The target is cofilin 2, a small actin-binding protein. The site is mainly a helical stretch that presents nonpolar side chains between charged ones, with a neighboring strand at its edge.

Target sequence: ASGVTVNDEVIKVFNDMKVRKSSTPEEIKKRKKAVLFCLSDDKKQIIVEESKQILVGDIGDTVEDPYTAFVKLLPLNDCRYALYDATYETKESKKEDLVFIFWAPESAPLKSKMIYASSKDAIKKKFTGIKHEWQVNGLDDIKDRSTLGEKLGGNVVVSLEGKPL

Starting minibinder, 64 residues: PHGLNEPEVDAAIARLEAALQFLFILLEQYPPSDRTKERLKRRGAEIMAMLDEYEEARRRLRAQ

Backbone model:
């Protein structure tokens, strides 16, 4: 159908982020907080963009605010898919959920927007059990963490990444 | 792109780009049924292939 396939490493990254296996402190530090996926150079596959990630171990060290750091990874002139492991609070508890993000900014090439839009269902099918999906078209939209809070739990969410909504 | 001059190729490219932009809007802002979605994806692929042909024709005309 689309002709674009999902590289196995994308699926492995998703499963590693979703399944919180018992881990040493060193393994926990290497867990991904945020990761981007892009088209391969030949446009035949969706692949992990290795230079574009945030690790749990970075938080409190080289990364002060993981959400702000994640937004800064997004290119202004092209599309991406992303997984973001959101930590948020309600009045009752602290929660953690994966969010699948389709980044399609206005400045992205039209062919790129179309390829990513056409491939979105194929990648989503590989992300079994993902509960939250967000399409974002610009920095103004994604900078607003209250919008993500609403998608995670509506008005019961009181903080995201330790910052009050 | 057969026998067209550069302004005609430019006009064709503009029309194809407008059509592709419209398809993107339909897929993302007014999500269709699964059946319709597959038809839109297929049409998008056809338009992108035609754009590739016309863009190549434009490159050749500009190189003359």
């Amino acid at each position: 159908a689309s002709g674009v396939t999902v590289n196995d490493e994308v699926i492995k990254v998703f499963n590693d982020m979703k399944v919180r296996k018992s881990s040493t402190p060193e393994e926990i530090k290497k867990r991904k907080k945020a990761v981007l996926f892009c088209l391969s150079d030949d446009k035949k596959q969706i692949i992990v963009e290795e230079s574009k990630q945030i690790l749990v171990g970075d938080i409190g060290d080289t990364v002060e605010d993981p959400y702000t750091a994640f937004v800064k990874l997004l290119p202004l002139n092209d599309c991406r898919y992303a997984l973001y492991d959101a930590t948020y609070e309600t009045k009752e508890s602290k929660k953690e959920d994966l969010v699948f993000i389709f980044w399609a900014p206005e400045s992205a090439p039209l062919k790129s927007k179309m390829i990513y839009a056409s491939s979105k269902d194929a990648i989503k099918k590989k992300f079994t059990g993902i509960k939250h999906e967000w399409q974002v078209n610009g920095l103004d939209d994604i900078k607003d963490r209250s919008t993500l809070g609403e998608k995670l739990g509506g008005n019961v969410v009181v903080s995201l990444e330790g910052k009050p909504l | 792109p057969h026998g067209l001059n550069e302004p005609e190729v430019d006009a064709a490219i503009a029309r194809l780009e407008a059509a592709l932009q419209f398809l993107f809007i339909l897929l993302e802002q007014y999500p269709p049924s699964d059946r319709t979605k597959e038809r839109l994806k297929r049409r998008g692929a056809e338009i992108m292939a035609m754009l590739d042909e016309y863009e190549e024709a434009r490159r050749r005309l500009r190189a003359q």

Two binder helices cover the site. The first lays Leu20, Phe24 and Leu27 over the target's Leu110, Met114 and Ala117. The second adds Met48, flanked by salt bridges to the target's Lys111 and Asp121. Residues numbered above 100 always belong to the target.

All structures and binding outcomes here are computed predictions, not measurements. Each step makes two swaps in the parent, meaning the best design so far.

## Step 1: positions 24 and 48

F24L+M48Q comes out far behind the parent in the prediction. The binder's Phe24 rests against Lys113 and Ala117, and its Met48 against Lys111, Met114 and Ile115. The variant cannot be placed reliably, perhaps because shrinking one side chain and making the other polar removes nonpolar surface from both helices.

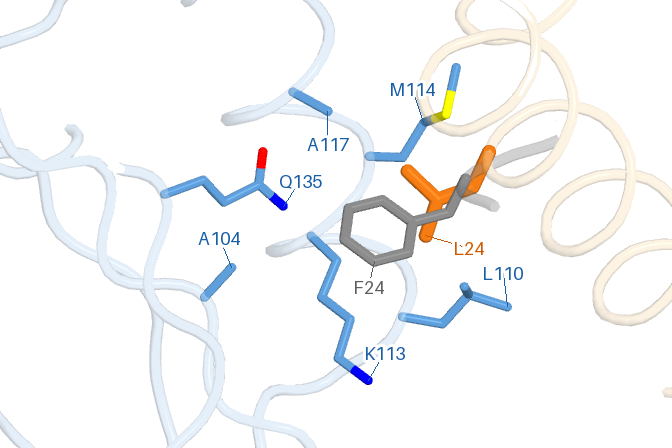
F24L near target Lys113, Met114 and Ala117, with the old side chain gray, the new one orange and target residues blue. In every panel, a dashed line is a polar contact in that particular model; a bond that most other predictions lack is treated as absent in the text.

## Step 2: positions 21 and 38

Q21L+E38L is a predicted loss. Leu21 sits against the target's Leu110 as glutamine does, while Leu38 gives up a faint contact with the target's Ala1. These small differences do not readily explain the result.

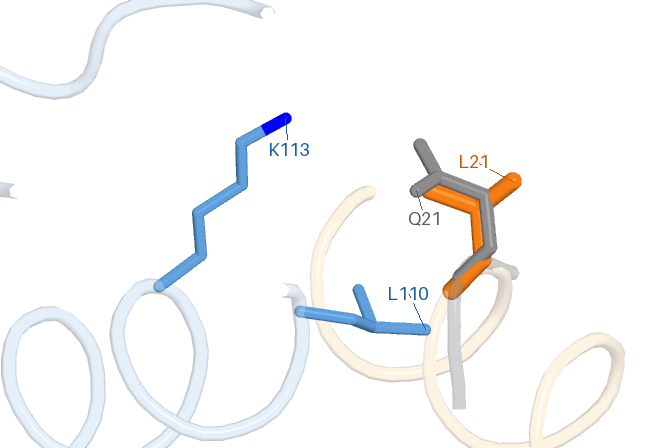
Q21L beside target Leu110 and Lys113.

## Step 3: positions 23 and 52

L23W+D52Q is predicted to destabilize the complex severely. In the parent, Leu23 leans on Met114 and Asp52 pairs with Lys111. No dependable binding mode emerges for the variant. The bulky indole may crowd the interface, and neutral glutamine cannot replace a salt bridge.

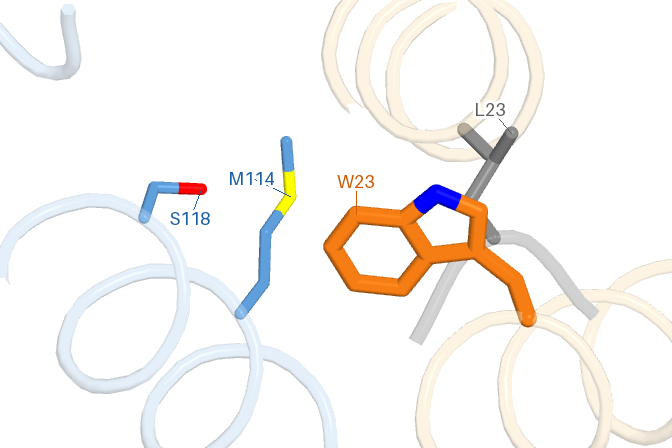
L23W near target Met114 and Ser118.

## Step 4: positions 17 and 40

E17S+L40S scores far below the parent. Before and after, binder position 17 only grazes Leu110 and position 40 only grazes Met114, and Glu28 even gains a hydrogen bond to Gln135. The contacts leave the loss unexplained, though serine is a poor helix former and might weaken the binder's fold.

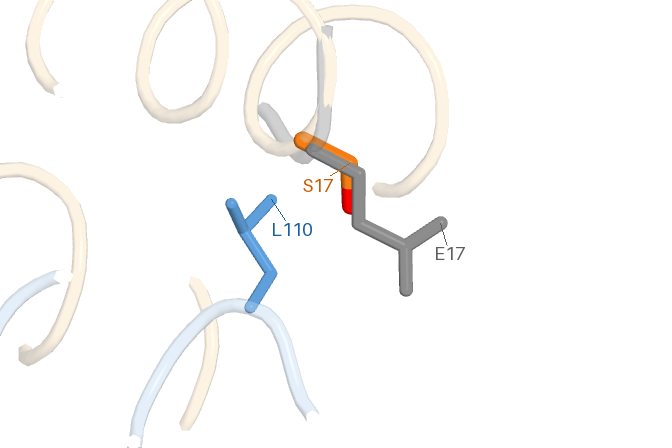
E17S next to target Leu110.

## Step 5: positions 24 and 40

F24Y+L40V comes out ahead in the prediction and becomes the parent. Tyr24 keeps the ring's contacts with Lys113 and Ala117 and adds Met114, while Val40 still only brushes Met114. The binder's Glu28 trades packing against Gln135 for a hydrogen bond to it. Tyrosine plausibly suits a nonpolar patch with a polar rim, but neither swap is tested alone.

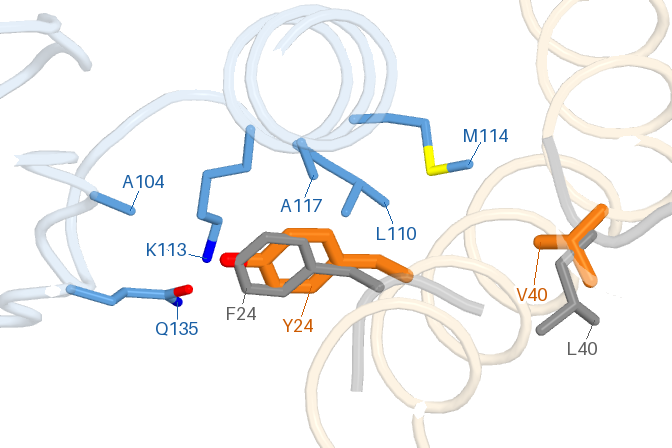
F24Y and L40V with target Lys113, Met114, Ala117 and Gln135.

## Step 6: positions 24 and 48

Y24E+M48W brings a large predicted loss. The parent's Tyr24 and Met48 both contact Met114, and without them the binder finds no convincing placement. Glutamate puts a charge where a ring covers nonpolar surface, and tryptophan may be too large beside Ile115. Either could be responsible.

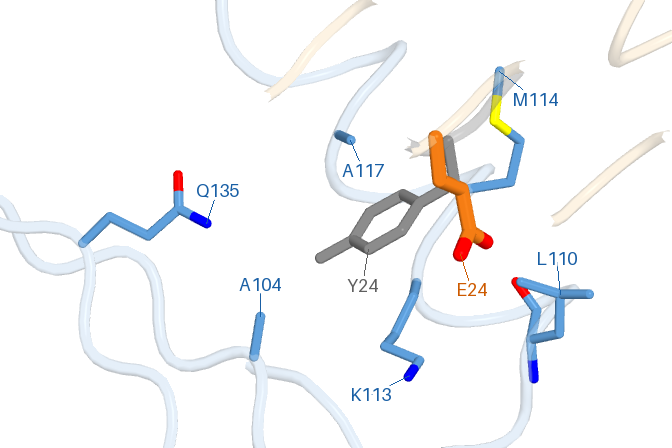
Y24E, laid onto the parent's pose, near target Lys113, Met114 and Ala117.

## Step 7: positions 41 and 51

With K41R+L51Y, the prediction falls far behind the parent. The binder's Lys41 lies against Ser118, hydrogen bonds to its backbone and forms a salt bridge with Asp121. Arg41 keeps only the packing, which suggests that geometry matters here as well as charge. Tyr51 touches Lys111 as leucine does, though its bulk may also cost something.

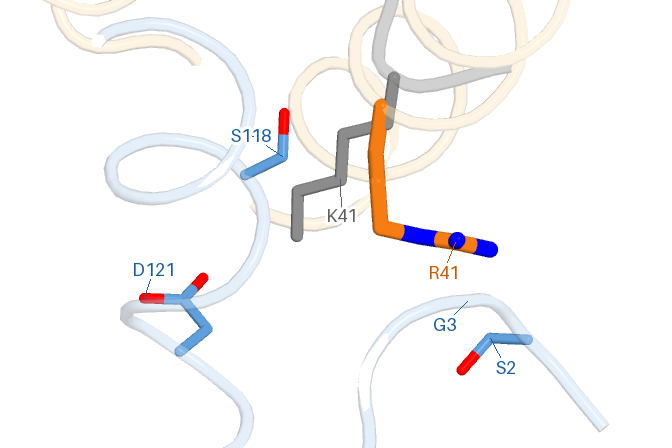
K41R beside target Ser118 and Asp121.

## Step 8: positions 17 and 55

E17W+E55W is predicted to destabilize the complex greatly. The parent's Glu17 skims Leu110 and its Glu55 pairs with Lys111, whereas the variant's position is too uncertain to assign contacts. Exchanging two soluble acids for large rings removes a charge partner, apparently with nothing useful in return.

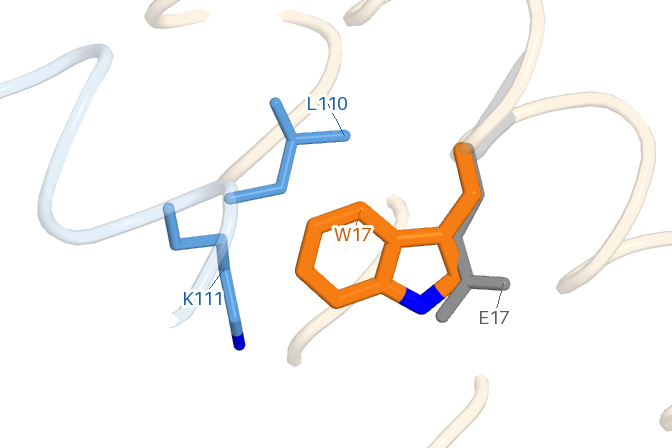
E17W, laid onto the parent's pose, near target Leu110 and Lys111.

## Step 9: positions 27 and 52

L27M+D52V scores well below the parent, a large predicted loss. The binder's Leu27 sits firmly on Met114 and Ala117, while the more flexible Met27 only brushes them and Ser118. Val52 loses the salt bridge to Lys111 and finds no lasting contact. Looser packing and the missing charge could both contribute.

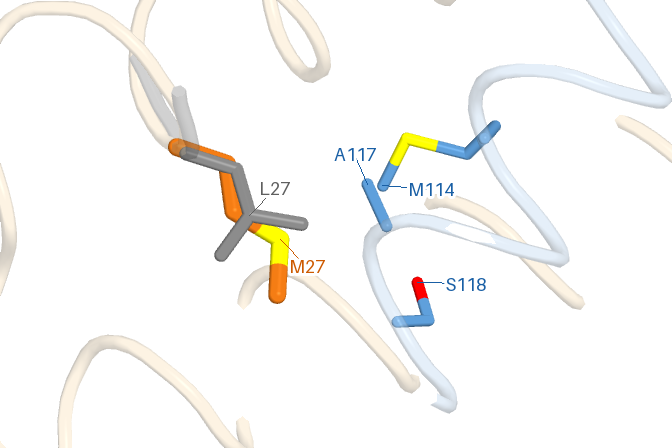
L27M with target Met114, Ala117 and Ser118.

## Step 10: positions 28 and 48

E28I+M48R comes out about level in the prediction, so the parent stays. Ile28 rests on Gln135, giving up glutamate's hydrogen bond there, its Lys120 salt bridge and its Ala117 contact. Arg48 retains Lys111 and Ile115 but loses Met114. Arginine's long stem may partly imitate methionine, or one swap may offset the other.

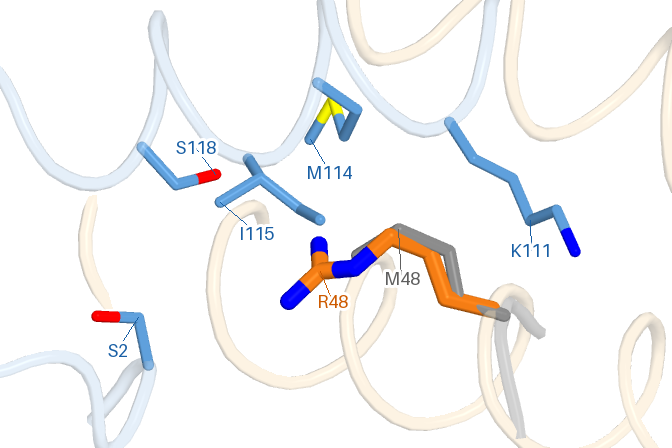
M48R near target Lys111, Met114 and Ile115.

## Step 11: positions 20 and 28

L20R+E28K gives a steep predicted loss. The parent's Leu20 nestles among Leu110, Lys111 and Met114, and its Glu28 pairs with Lys120. The variant has no trustworthy pose. Both swaps would bring positive charge near a target lysine, and arginine would also intrude on a largely nonpolar patch.

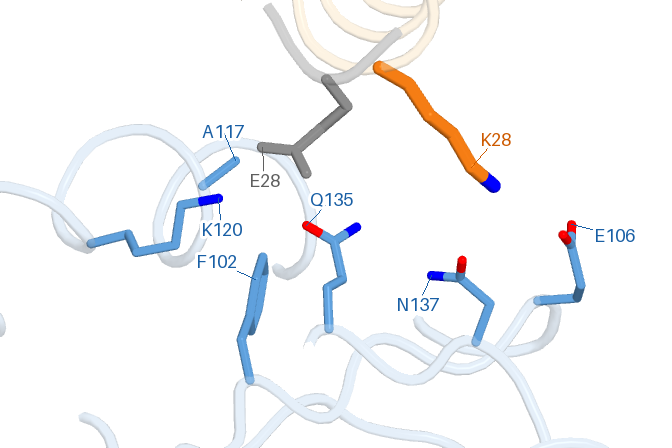
E28K, laid onto the parent's pose, near target Ala117, Lys120 and Gln135.

## Step 12: positions 20 and 48

L20V+M48I scores roughly even with the parent and is not kept. The shorter Val20 holds Leu110 and Met114 but no longer reaches Lys111, while Ile48 keeps methionine's partners. Both binder positions seem to accept some change of shape within the aliphatic family.

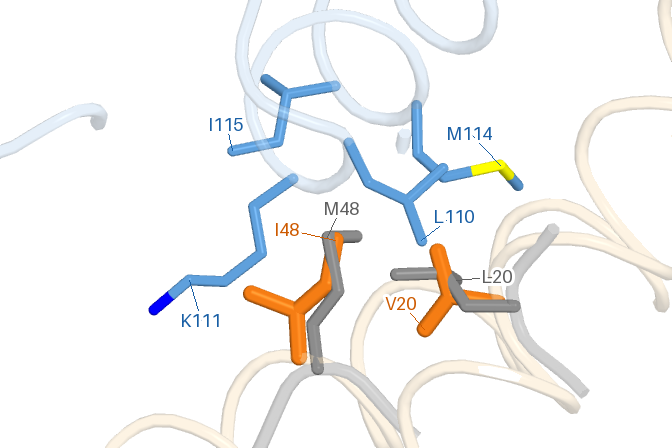
L20V and M48I with target Leu110, Lys111, Met114 and Ile115.

## Step 13: positions 20 and 51

L20I+L51V lands far behind in the prediction. Ile20 has the same target partners as Val20 in the previous step, and Val51 still meets Lys111, so the contacts do not account for the drop. Two beta-branched residues may fit these helices less comfortably than leucines, although the previous step tolerates another such pair.

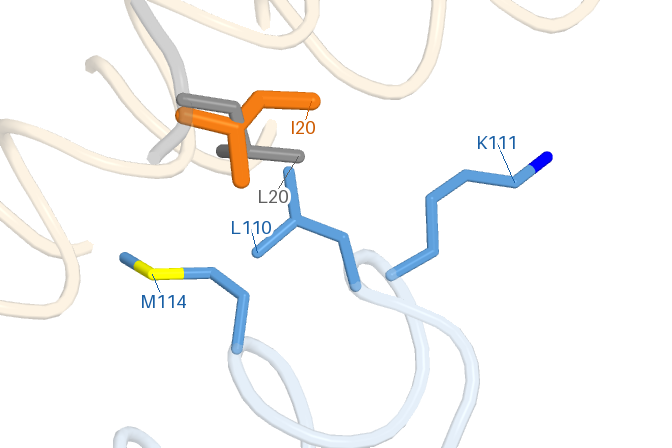
L20I among target Leu110, Lys111 and Met114.

## Step 14: positions 27 and 55

L27H+E55D is predicted to destabilize the complex. His27 still contacts Met114 and Ala117, and Asp55 still pairs with Lys111. With the partners unchanged, the cause may be subtler, such as a polar ring on nonpolar surface or aspartate's weaker preference for helices.

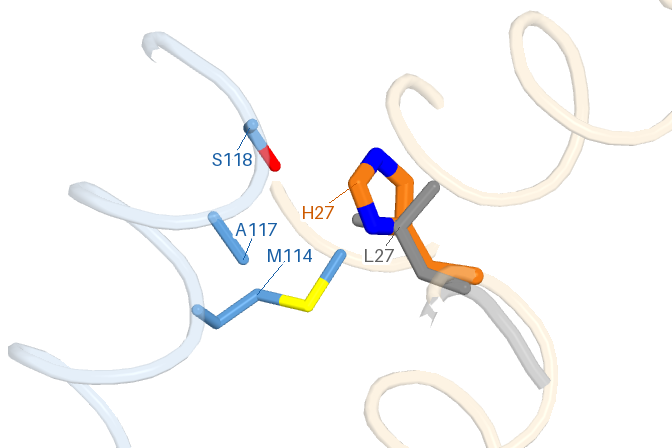
L27H beside target Met114, Ala117 and Ser118.

## Step 15: positions 5 and 28

N5S+E28T is a predicted gain, and both swaps carry forward. Binder position 5 lies in a loop and has no persistent target contact either way. Thr28 settles against Gln135 without glutamate's hydrogen bond, Lys120 salt bridge or Ala117 contact, and Leu27 eases off Met114. A compact neutral residue may be cheaper to shield from water here, but the loop swap could matter too.

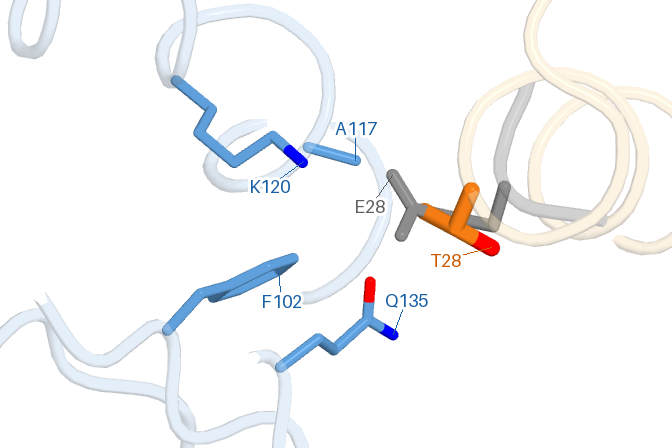
E28T near target Phe102, Ala117, Lys120 and Gln135.

## Step 16: positions 41 and 55

K41Q+E55A scores below the new parent. Gln41 stays against Ser118 but loses the backbone hydrogen bond and the Asp121 salt bridge, and Ala55 lets go of Lys111. Leu27 regains Met114, which apparently cannot make up for removing charge pairs at both ends of the site.

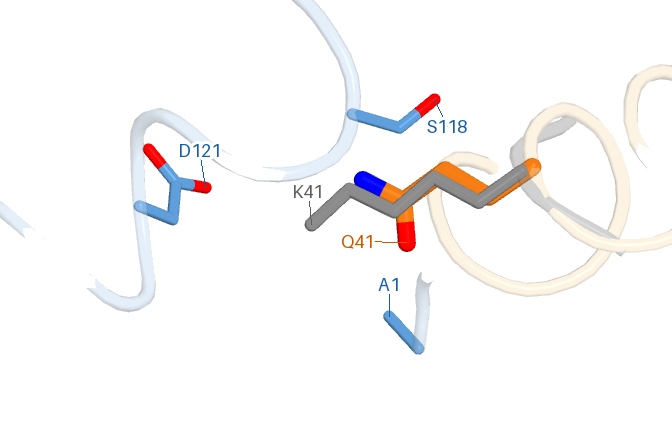
K41Q with target Ala1, Ser118 and Asp121.

## Step 17: positions 44 and 55

G44Q+E55D produces a large predicted loss. Where glycine hardly reaches Met114, Gln44 presses on it and hydrogen bonds to Ser118. Asp55 keeps the Lys111 pairing, and the binder's Leu23 and Leu27 gain packing. However, Lys41 loses its bridge to Asp121 and Met48 loses Met114, so the added side chain may displace more valuable interactions.

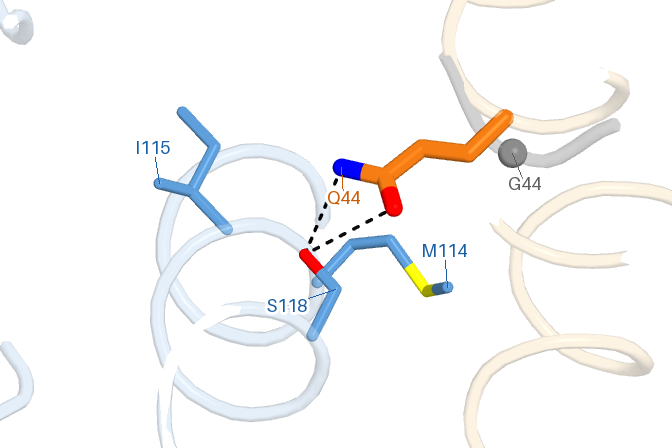
G44Q beside target Met114, Ile115 and Ser118.

## Step 18: positions 17 and 37

E17D+K37R leaves the prediction essentially unchanged, and the parent is retained. Asp17 remains at the fringe of Leu110. Arg37 preserves the salt bridge to Asp121 and adds packing there, while Leu27 regains Met114. The binder's Glu38 now lies close to Asp121, where repulsion may cancel any benefit.

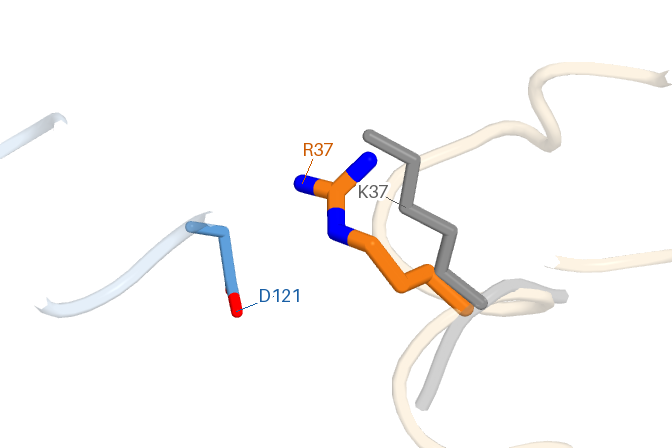
K37R next to target Asp121.

## Step 19: positions 23 and 52

L23R+D52K comes out behind in the prediction. Arg23 makes fuller contact with Met114 than leucine does, and Leu27 returns to it too, but Lys52 loses the salt bridge to Lys111. Reversing the charge beside a target lysine is a plausible cause, though it is not isolated.

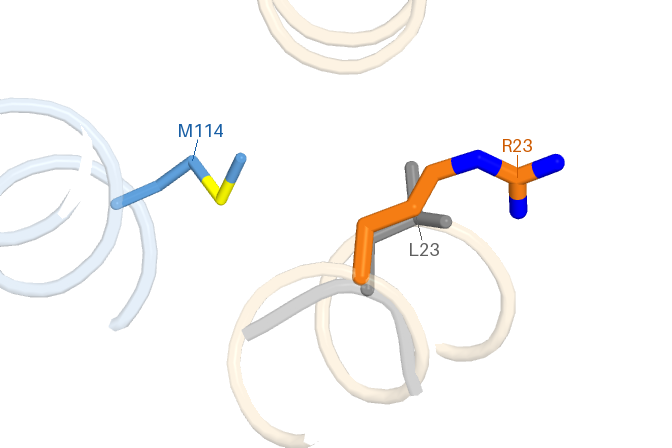
L23R next to target Met114.

## The resulting design

The best design overall is the one from step 15. It carries N5S+F24Y+E28T+L40V and scores far above the start, with a confidently modelled interface in which Tyr24 also hydrogen bonds to the target's Gln135.

Final sequence: PHGLSEPEVDAAIARLEAALQFLYILLTQYPPSDRTKERVKRRGAEIMAMLDEYEEARRRLRAQ

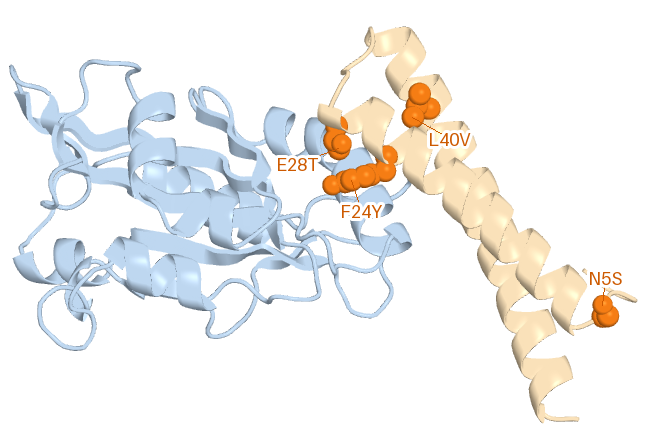
The final complex, with the target pale blue, the binder pale orange and side chains that differ from the start as orange spheres.

The predictions favor a nonpolar center over the target's Leu110, Met114, Ile115 and Ala117. On the binder, that means an aliphatic residue at 20, tyrosine at 24, leucine at 27, and methionine or a similar chain at 48. At the edge, Gln21 meets Leu110, and a small neutral threonine at 28 can face Gln135 without needing a salt bridge.

Around that center, they favor complementary charges on the binder's second helix: a positive residue at 37 and lysine at 41 toward Asp121, with Asp52 and Glu55 toward Lys111. Every variant that removes either acidic charge is a predicted loss.

Since the swaps come in pairs, the warnings are provisional. The predictions argue against charge at binder positions 20 and 24, tryptophan in or beside the interface, glutamine in place of Gly44, and new contacts that come at the expense of the second helix's salt bridges.